# Mutating a nanobody against an AlpA family transcriptional regulator

A single helical leucine stands out in this binding site, among neighbours that are mostly arginines and aspartates. The target is an AlpA family transcriptional regulator from Rhodanobacteraceae, possibly one domain of it, and the binder is a nanobody. All structures and outcomes here were computed, so every statement about binding is a prediction, not a measurement.

Target sequence: MQSAPARQPLQWLRLPDLITRRRRSRSATYRDIEDGLFPPPVRLGANSSVWPEFEVDAIDRARLAGASDDDIRALVAQQVQNRKAAA

Starting nanobody: QVQLVESGGGLVQAGDSLRLSCAASGLTFSDYLTGWFRQAPGREREFVASIFPNGNPIYGTDSVKGRFAISRDNAKNTMYLQMNSLKPEDTAVYYCAALRSGDSREIKTYWGQGTQVTVSS

Modelled complex:
Amino acid sequence: MQSAPARQPLQWLRLPDLITRRRRSRSATYRDIEDGLFPPPVRLGANSSVWPEFEVDAIDRARLAGASDDDIRALVAQQVQNRKAAA
Amino acid sequence: QVQLVESGGGLVQAGDSLRLSCAASGLTFSDYLTGWFRQAPGREREFVASIFPNGNPIYGTDSVKGRFAISRDNAKNTMYLQMNSLKPEDTAVYYCAALRSGDSREIKTYWGQGTQVTVSS
């Protein structure tokens, strides 16, 4: 699987953006997070949750390519680890 | 039943253009994450381009970006891949794919049968 270009200006997605582009509800999205199949949000203060677009892009492309749930869990774990390294 | 049918492949010379089409039945493209992949003999299937339900495209490598353009005609329920400035390295079987994005826990990718693109030097 070829990755998308990783270097773009950092864009953030909010939950309504995710629901619209992915056609998955709020509850389905949080179920995916609980199951390790979608990265957790980044908290911006007490009331704001956002996701880096490049992480969401990678998940969506991997799924389109037929990635298994275990493949996705590995990708998500790497994404979360990458956030820690960049902090 | 979901069925994806690619067309528009063929034998062309380097520098030529081709437009691939993917017609769908049993699903509505605008409700799916959809895209194009390609596979050359002996190689892993490679992502080429995708288009989200909201219409935003994503492209694979920089060499594809700028030469290829993905589009969708919702009225015809058909997705296209315009391929310009073709190179021998673009030789592959091209597949369209669709991923249902609804609330189902069962996530499934539907694949077409593929269309051959051969670019001679």

Numbering is sequential along each chain and follows no antibody scheme. The leucine, target L64, lay on a helix with D57, D60, R61, R63 and A65. The nanobody covered this helix and reached the target's arginine run, R21 to R24. Each design was compared with the template, the best design up to that point. All mutations were in the nanobody.

## L99->E and G102->E

In CDR3, L99 rested on target R63 and L64, and the backbone of G102 hydrogen-bonded to target R24. Changing both to glutamate was predicted to diminish binding sharply. No reliable pose emerged. Although acids might seem suited to an arginine-rich site, E99 may have put charge against the leucine, and E102 may have restricted a loop that needed glycine's flexibility.

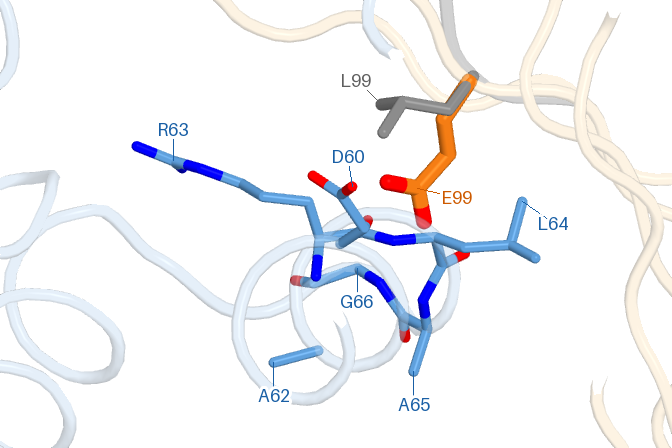
L99->E near target R63, L64 and A65, with the old side chain in gray, the new one in orange and target residues in blue. Here and below, any dashes link polar atoms that lie close in one sampled model; a bond that most other predictions lack is treated as absent in the text.

## I58->Y

I58 in CDR2 lay against target D57 and R61. With tyrosine there, the nanobody was about as likely to bind, by the model, and the template was retained. Y58 touched only R61, while binder F52 moved from target R21 and D60 to D57. The larger ring apparently redistributed contacts without net benefit.

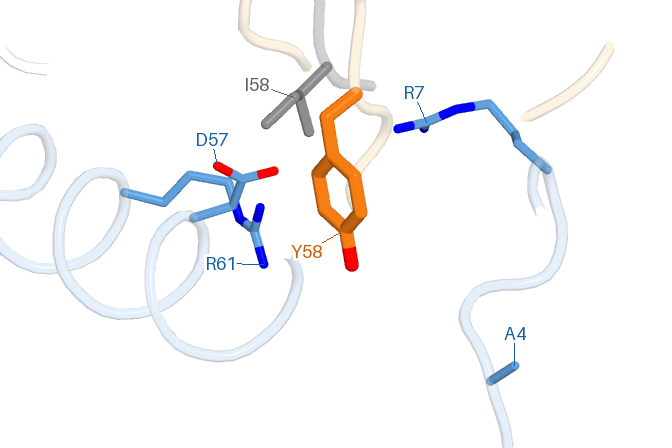
I58->Y with target D57 and R61.

## T34->K, A97->I and S101->D

T34 in CDR1 grazed target L64, A97 in CDR3 sat against it, and S101 hydrogen-bonded to the backbone of target R22. By the model, the triple mutant was far less likely to bind. It had no dependable pose. Crowding around L64 or loss of the serine's hydrogen bond could have contributed, but the effects were not separated.

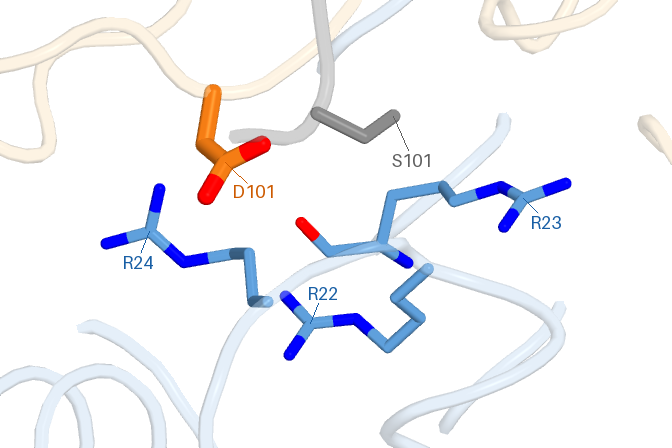
S101->D beside target R22, R23 and R24.

## I58->Y, S104->G and I107->R

I58 contacted target D57 and R61, while in CDR3 the S104 backbone bonded to target R24 and I107 leaned on target R63. Together, the mutations were predicted to boost binding greatly, and this design became the template.

Y58 packed against D57 and hydrogen-bonded to R61, G104 kept the backbone bond, and R107 lay near R24 and R63. Because I58->Y alone had been neutral, the gain probably required at least one CDR3 change. Glycine may have eased the loop's conformation, whereas the like charges around R107 offered no explanation.

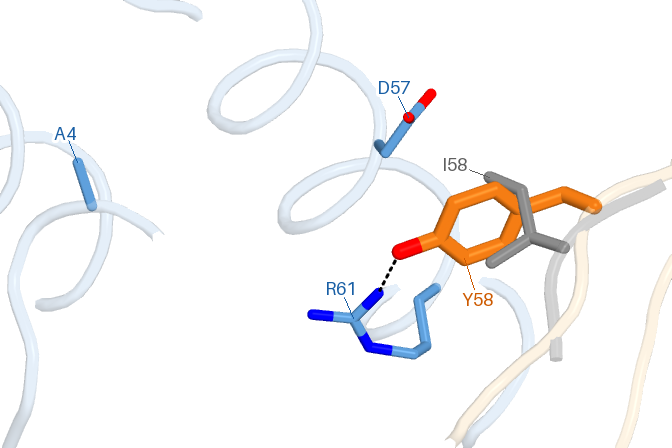
I58->Y with target A4, D57 and R61.

## F52->R and R107->I

F52 in CDR2 packed against target R21 and D60, and R107 sat near target R24 and R63. A large drop in binding was predicted when the first became arginine and the second reverted to isoleucine. The model could not place this variant confidently. R52 may have been repelled by the arginine run, although the reversion could also have undone part of the earlier gain.

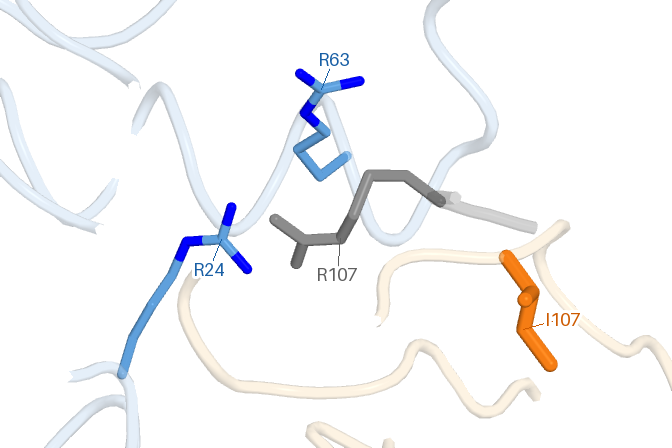
R107->I near target R24 and R63.

## T34->Q and S101->N

In the template, T34 only brushed target L64, and S101 made faint contact with target R22 and R23. The two amide substitutions left the nanobody less likely to bind, by the model. Q34 remained marginal and N101 settled against R22. Target D57 gained contact with binder F52 but lost it with Y58. These small rearrangements did not clearly explain the decline.

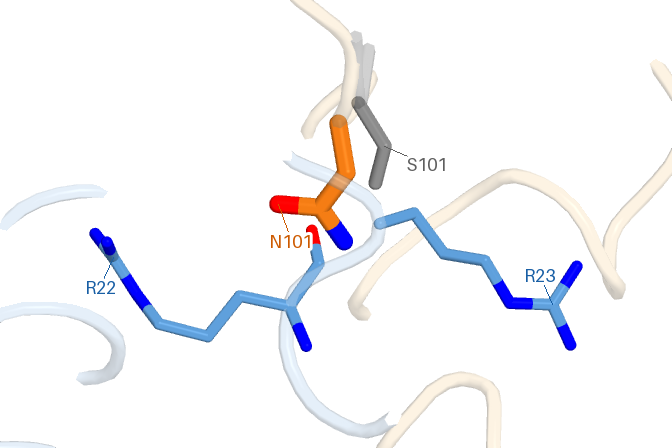
S101->N beside target R22 and R23.

## F52->Y and N56->S

F52 rested on target R21 and D60, whereas N56, also in CDR2, had no lasting contact with the target. This pair was predicted to boost binding and was carried into the template.

Y52 packed against R21, R22, D57 and D60 and hydrogen-bonded to both aspartates, while S56 just reached R21. Tyrosine keeps the aromatic ring and adds a hydroxyl that can donate to a carboxylate. That was the likelier source of the gain, though neither mutation was tested alone.

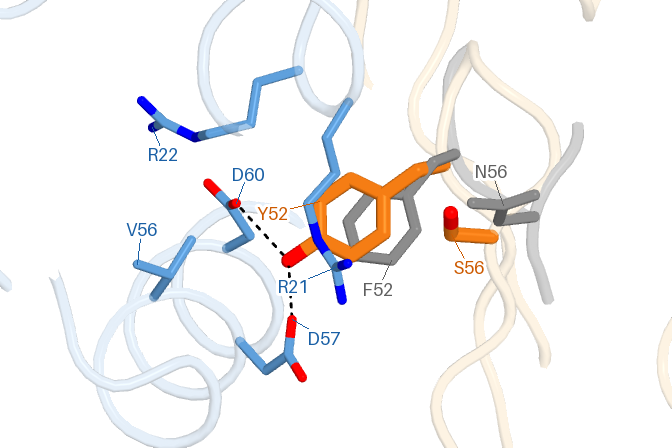
F52->Y and N56->S with target R21, R22, D57 and D60.

## Y52->K, P53->K and D103->A

Y52 bridged target R21 and R22 to D57 and D60, and P53 lay on target R22 and R23. In CDR3, D103 hydrogen-bonded to target S25 and, through its backbone, to R31, and it also touched A28. Mutating all three was predicted to diminish binding severely. No credible complex formed. The lysines presumably faced repulsion from the arginine run, while alanine could not supply the aspartate's side-chain hydrogen bonds.

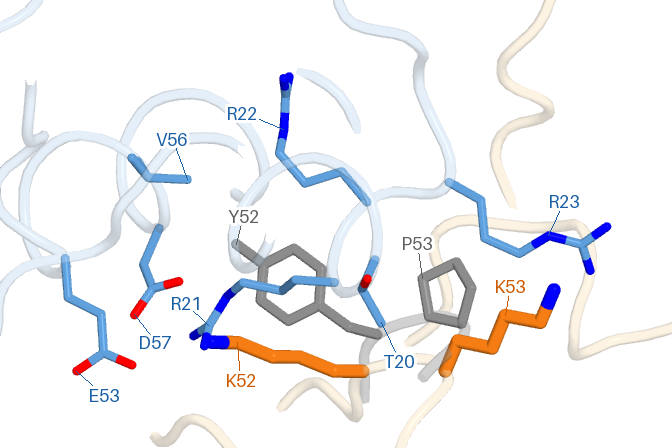
Y52->K and P53->K near target R21, R22, R23 and D57.

## L33->A

L33 in CDR1 packed against target D60 and L64. Shortening it to alanine made the nanobody more likely to bind, by the model, and gave a new template.

A33 scarcely reached L64, and the hydrogen bond from binder Y58 shifted to the backbone of target R61. Since the gain came with less direct contact, the leucine may have crowded the helix or placed nonpolar bulk too close to the charge of D60.

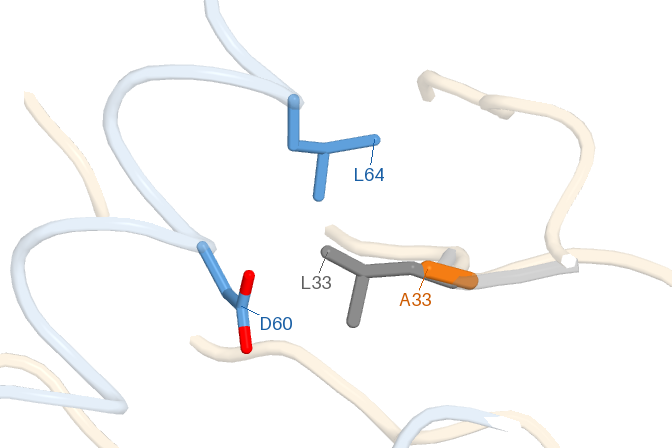
L33->A with target D60 and L64.

## Y52->L, P53->L and Y58->V

These aliphatic substitutions removed Y52 from target R21, R22, D57 and D60, P53 from R22 and R23, and Y58 from D57 and R61. Predicted binding fell steeply.

The nanobody shifted to another pose, in which L52 merely brushed target D71, L53 and V58 found no steady partners, and G104 lost its bond to target R24. Without the tyrosines' rings and hydroxyls, CDR2 probably could not hold its place on this charged surface.

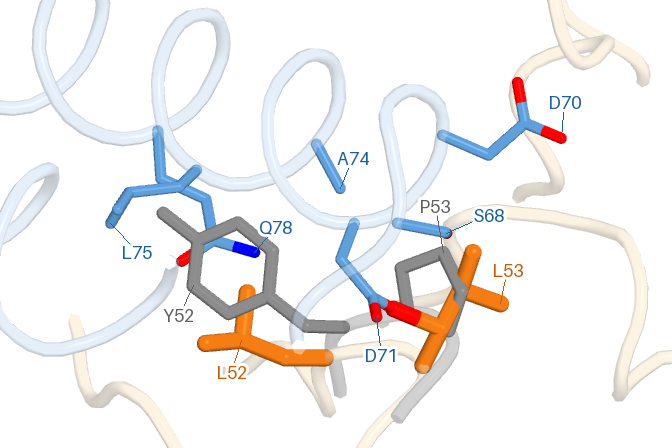
Y52->L and P53->L with target D70, D71, A74 and L75.

## S30->Y and T109->V

The backbone of S30 in CDR1 bonded to target R23. T109 in CDR3 touched target L64 and hydrogen-bonded to the backbone of R63 and L64. The model rated the double mutant much less likely to bind and found no convincing pose. Valine resembles threonine in shape but lacks its hydroxyl, so it probably lost the grip on the helix end. The bulk of Y30 may also have interfered.

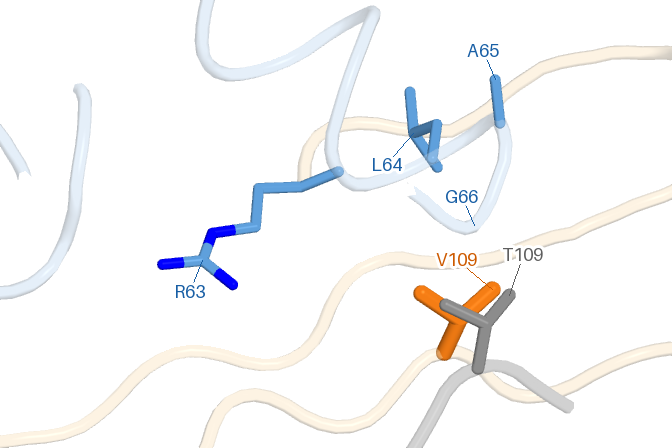
T109->V beside target R63, L64, A65 and G66.

## N54->Y, S56->D and A97->W

N54 in CDR2 lay against target T20 and R21, S56 lightly touched R21, and A97 met target L64. The combination was predicted to diminish binding substantially. Its placement on the target was unresolved. Like isoleucine earlier, tryptophan at 97 may have been too large for the space beside L64, but both came with other mutations.

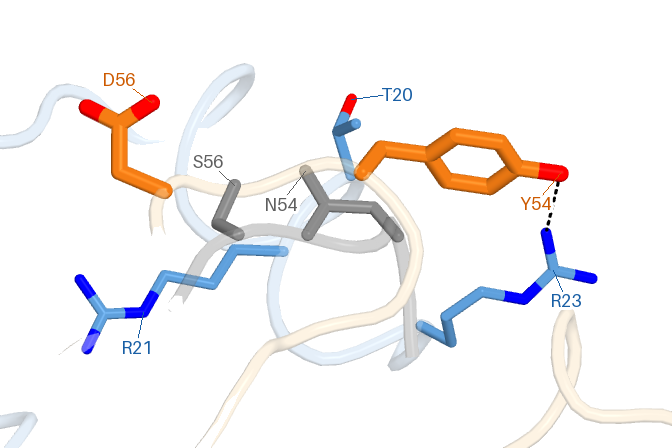
N54->Y and S56->D near target T20, R21 and R23.

## Y52->F and R107->T

Y52 hydrogen-bonded to target D57 and D60, and R107 packed against target R63, close to R24. With phenylalanine and threonine in their places, binding was far less likely, by the model. No pose was trustworthy. Losing the hydroxyl probably cost something, but earlier templates had docked with F52, which suggested that R107 mattered despite its positive surroundings.

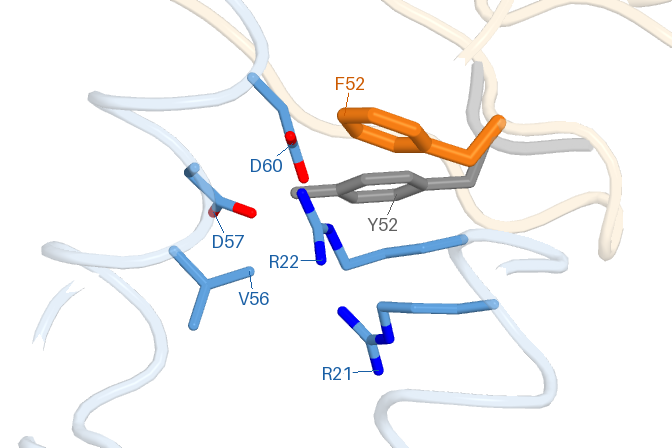
Y52->F with target R21, R22, D57 and D60.

## Y52->D and L99->Q

Y52 sat between target R21 and R22 and the aspartates D57 and D60, while L99 covered target R63 and L64. Replacing them was predicted to diminish binding markedly. The model did not settle on a complex. D52 would have brought negative charge toward the aspartates, and Q99, like glutamate before it, would have offered L64 a polar partner. Either could have been responsible.

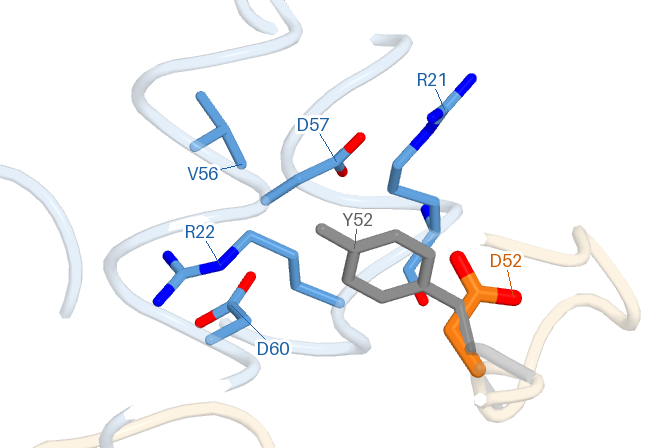
Y52->D with target R21, R22, D57 and D60.

## Y52->N and S56->V

Y52 tied the target's arginine run to D57 and D60, and S56 grazed target R21. The resulting design was less likely to bind, by the model.

N52 hydrogen-bonded only to the R21 backbone, and V56 made no stable contact. Binder Y58 exchanged its bond to the R61 backbone for one to R21, P53 left R22, and N54 left R21. Asparagine was probably too short to span the site as tyrosine had.

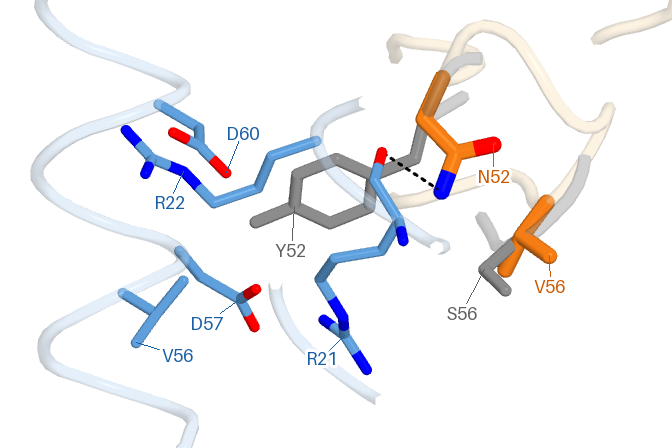
Y52->N and S56->V with target R21, R22, D57 and D60.

## P53->A

P53 rested against target R22 and R23. Alanine left predicted binding essentially unchanged, so the template kept its proline. A53 still touched R23 and added a backbone hydrogen bond to it, which may have offset the lost contact with R22.

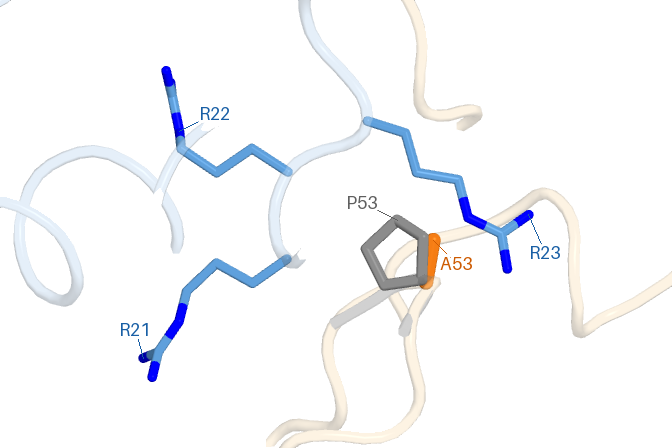
P53->A beside target R21, R22 and R23.

## N54->W and Y58->S

N54 contacted target T20 and R21, and Y58 lay on target D57 and R61, bonding to the R61 backbone. These mutations were predicted to diminish binding considerably.

W54 packed against R23 instead, and binder P53 lost contact with R22. S58 and the backbone of binder Y59 both hydrogen-bonded to R61, but the packing at 58 was gone. Hydrogen bonds apparently could not make up for the missing ring, the displaced contacts at 54, or both.

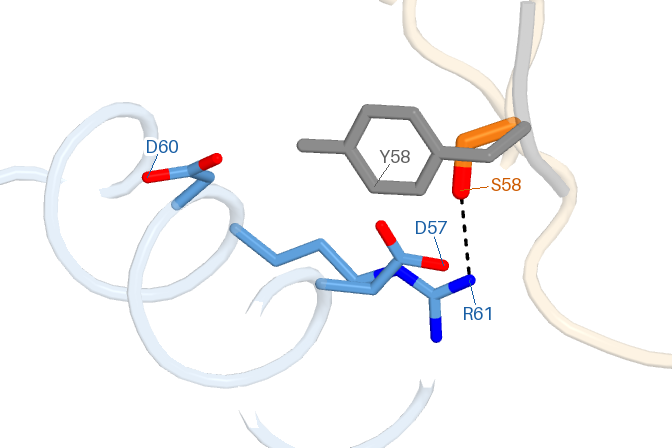
Y58->S with target D57, D60 and R61.

## The final design

The best design was the template established by L33->A, which also carried F52->Y, N56->S, I58->Y, S104->G and I107->R. By the model, it was far more likely to bind than the starting nanobody, and its interface was predicted with confidence.

Final nanobody: QVQLVESGGGLVQAGDSLRLSCAASGLTFSDYATGWFRQAPGREREFVASIYPNGSPYYGTDSVKGRFAISRDNAKNTMYLQMNSLKPEDTAVYYCAALRSGDGRERKTYWGQGTQVTVSS

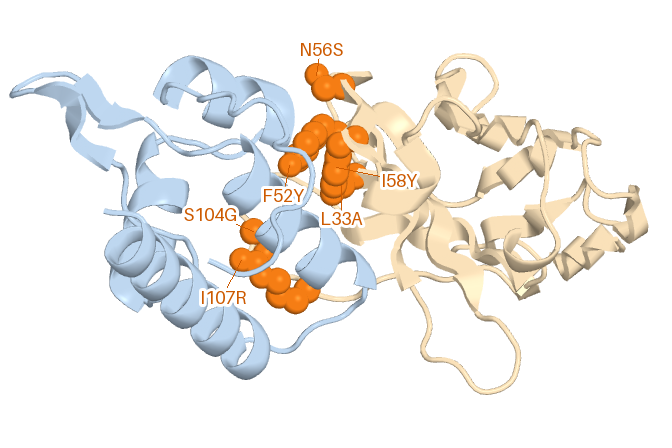
The final complex, with the target in pale blue, the nanobody in pale orange and side chains that differ from the start as orange spheres.

## What the predictions favored

Around target L64 and A65, the predictions favored a close-fitting nonpolar surface, supplied by binder A97 and L99 and framework F37 and W111. Alanine was preferred to leucine at 33, and T109 provided a hydroxyl for the backbone of target R63 and L64.

The charged part of the helix appeared to suit aromatic side chains that could also hydrogen-bond. Binder Y52 linked target R21 and R22 to D57 and D60, while Y58, helped by F47, covered R61.

Target R23 and R24 were held largely by binder backbone at S30, G102 and G104, with a salt bridge from D31 to R23. Binder D103 anchored target S25, and position 53 accepted proline or alanine. R107 was present in every improved design, although its contacts did not explain why.

The predictions argued against bulk at 54 or 97, polar residues at 99, charged or nonaromatic residues at 52, small side chains at 58, and removal of the polar groups at 103 and 109. These warnings came from combined mutations, so each remained an inference.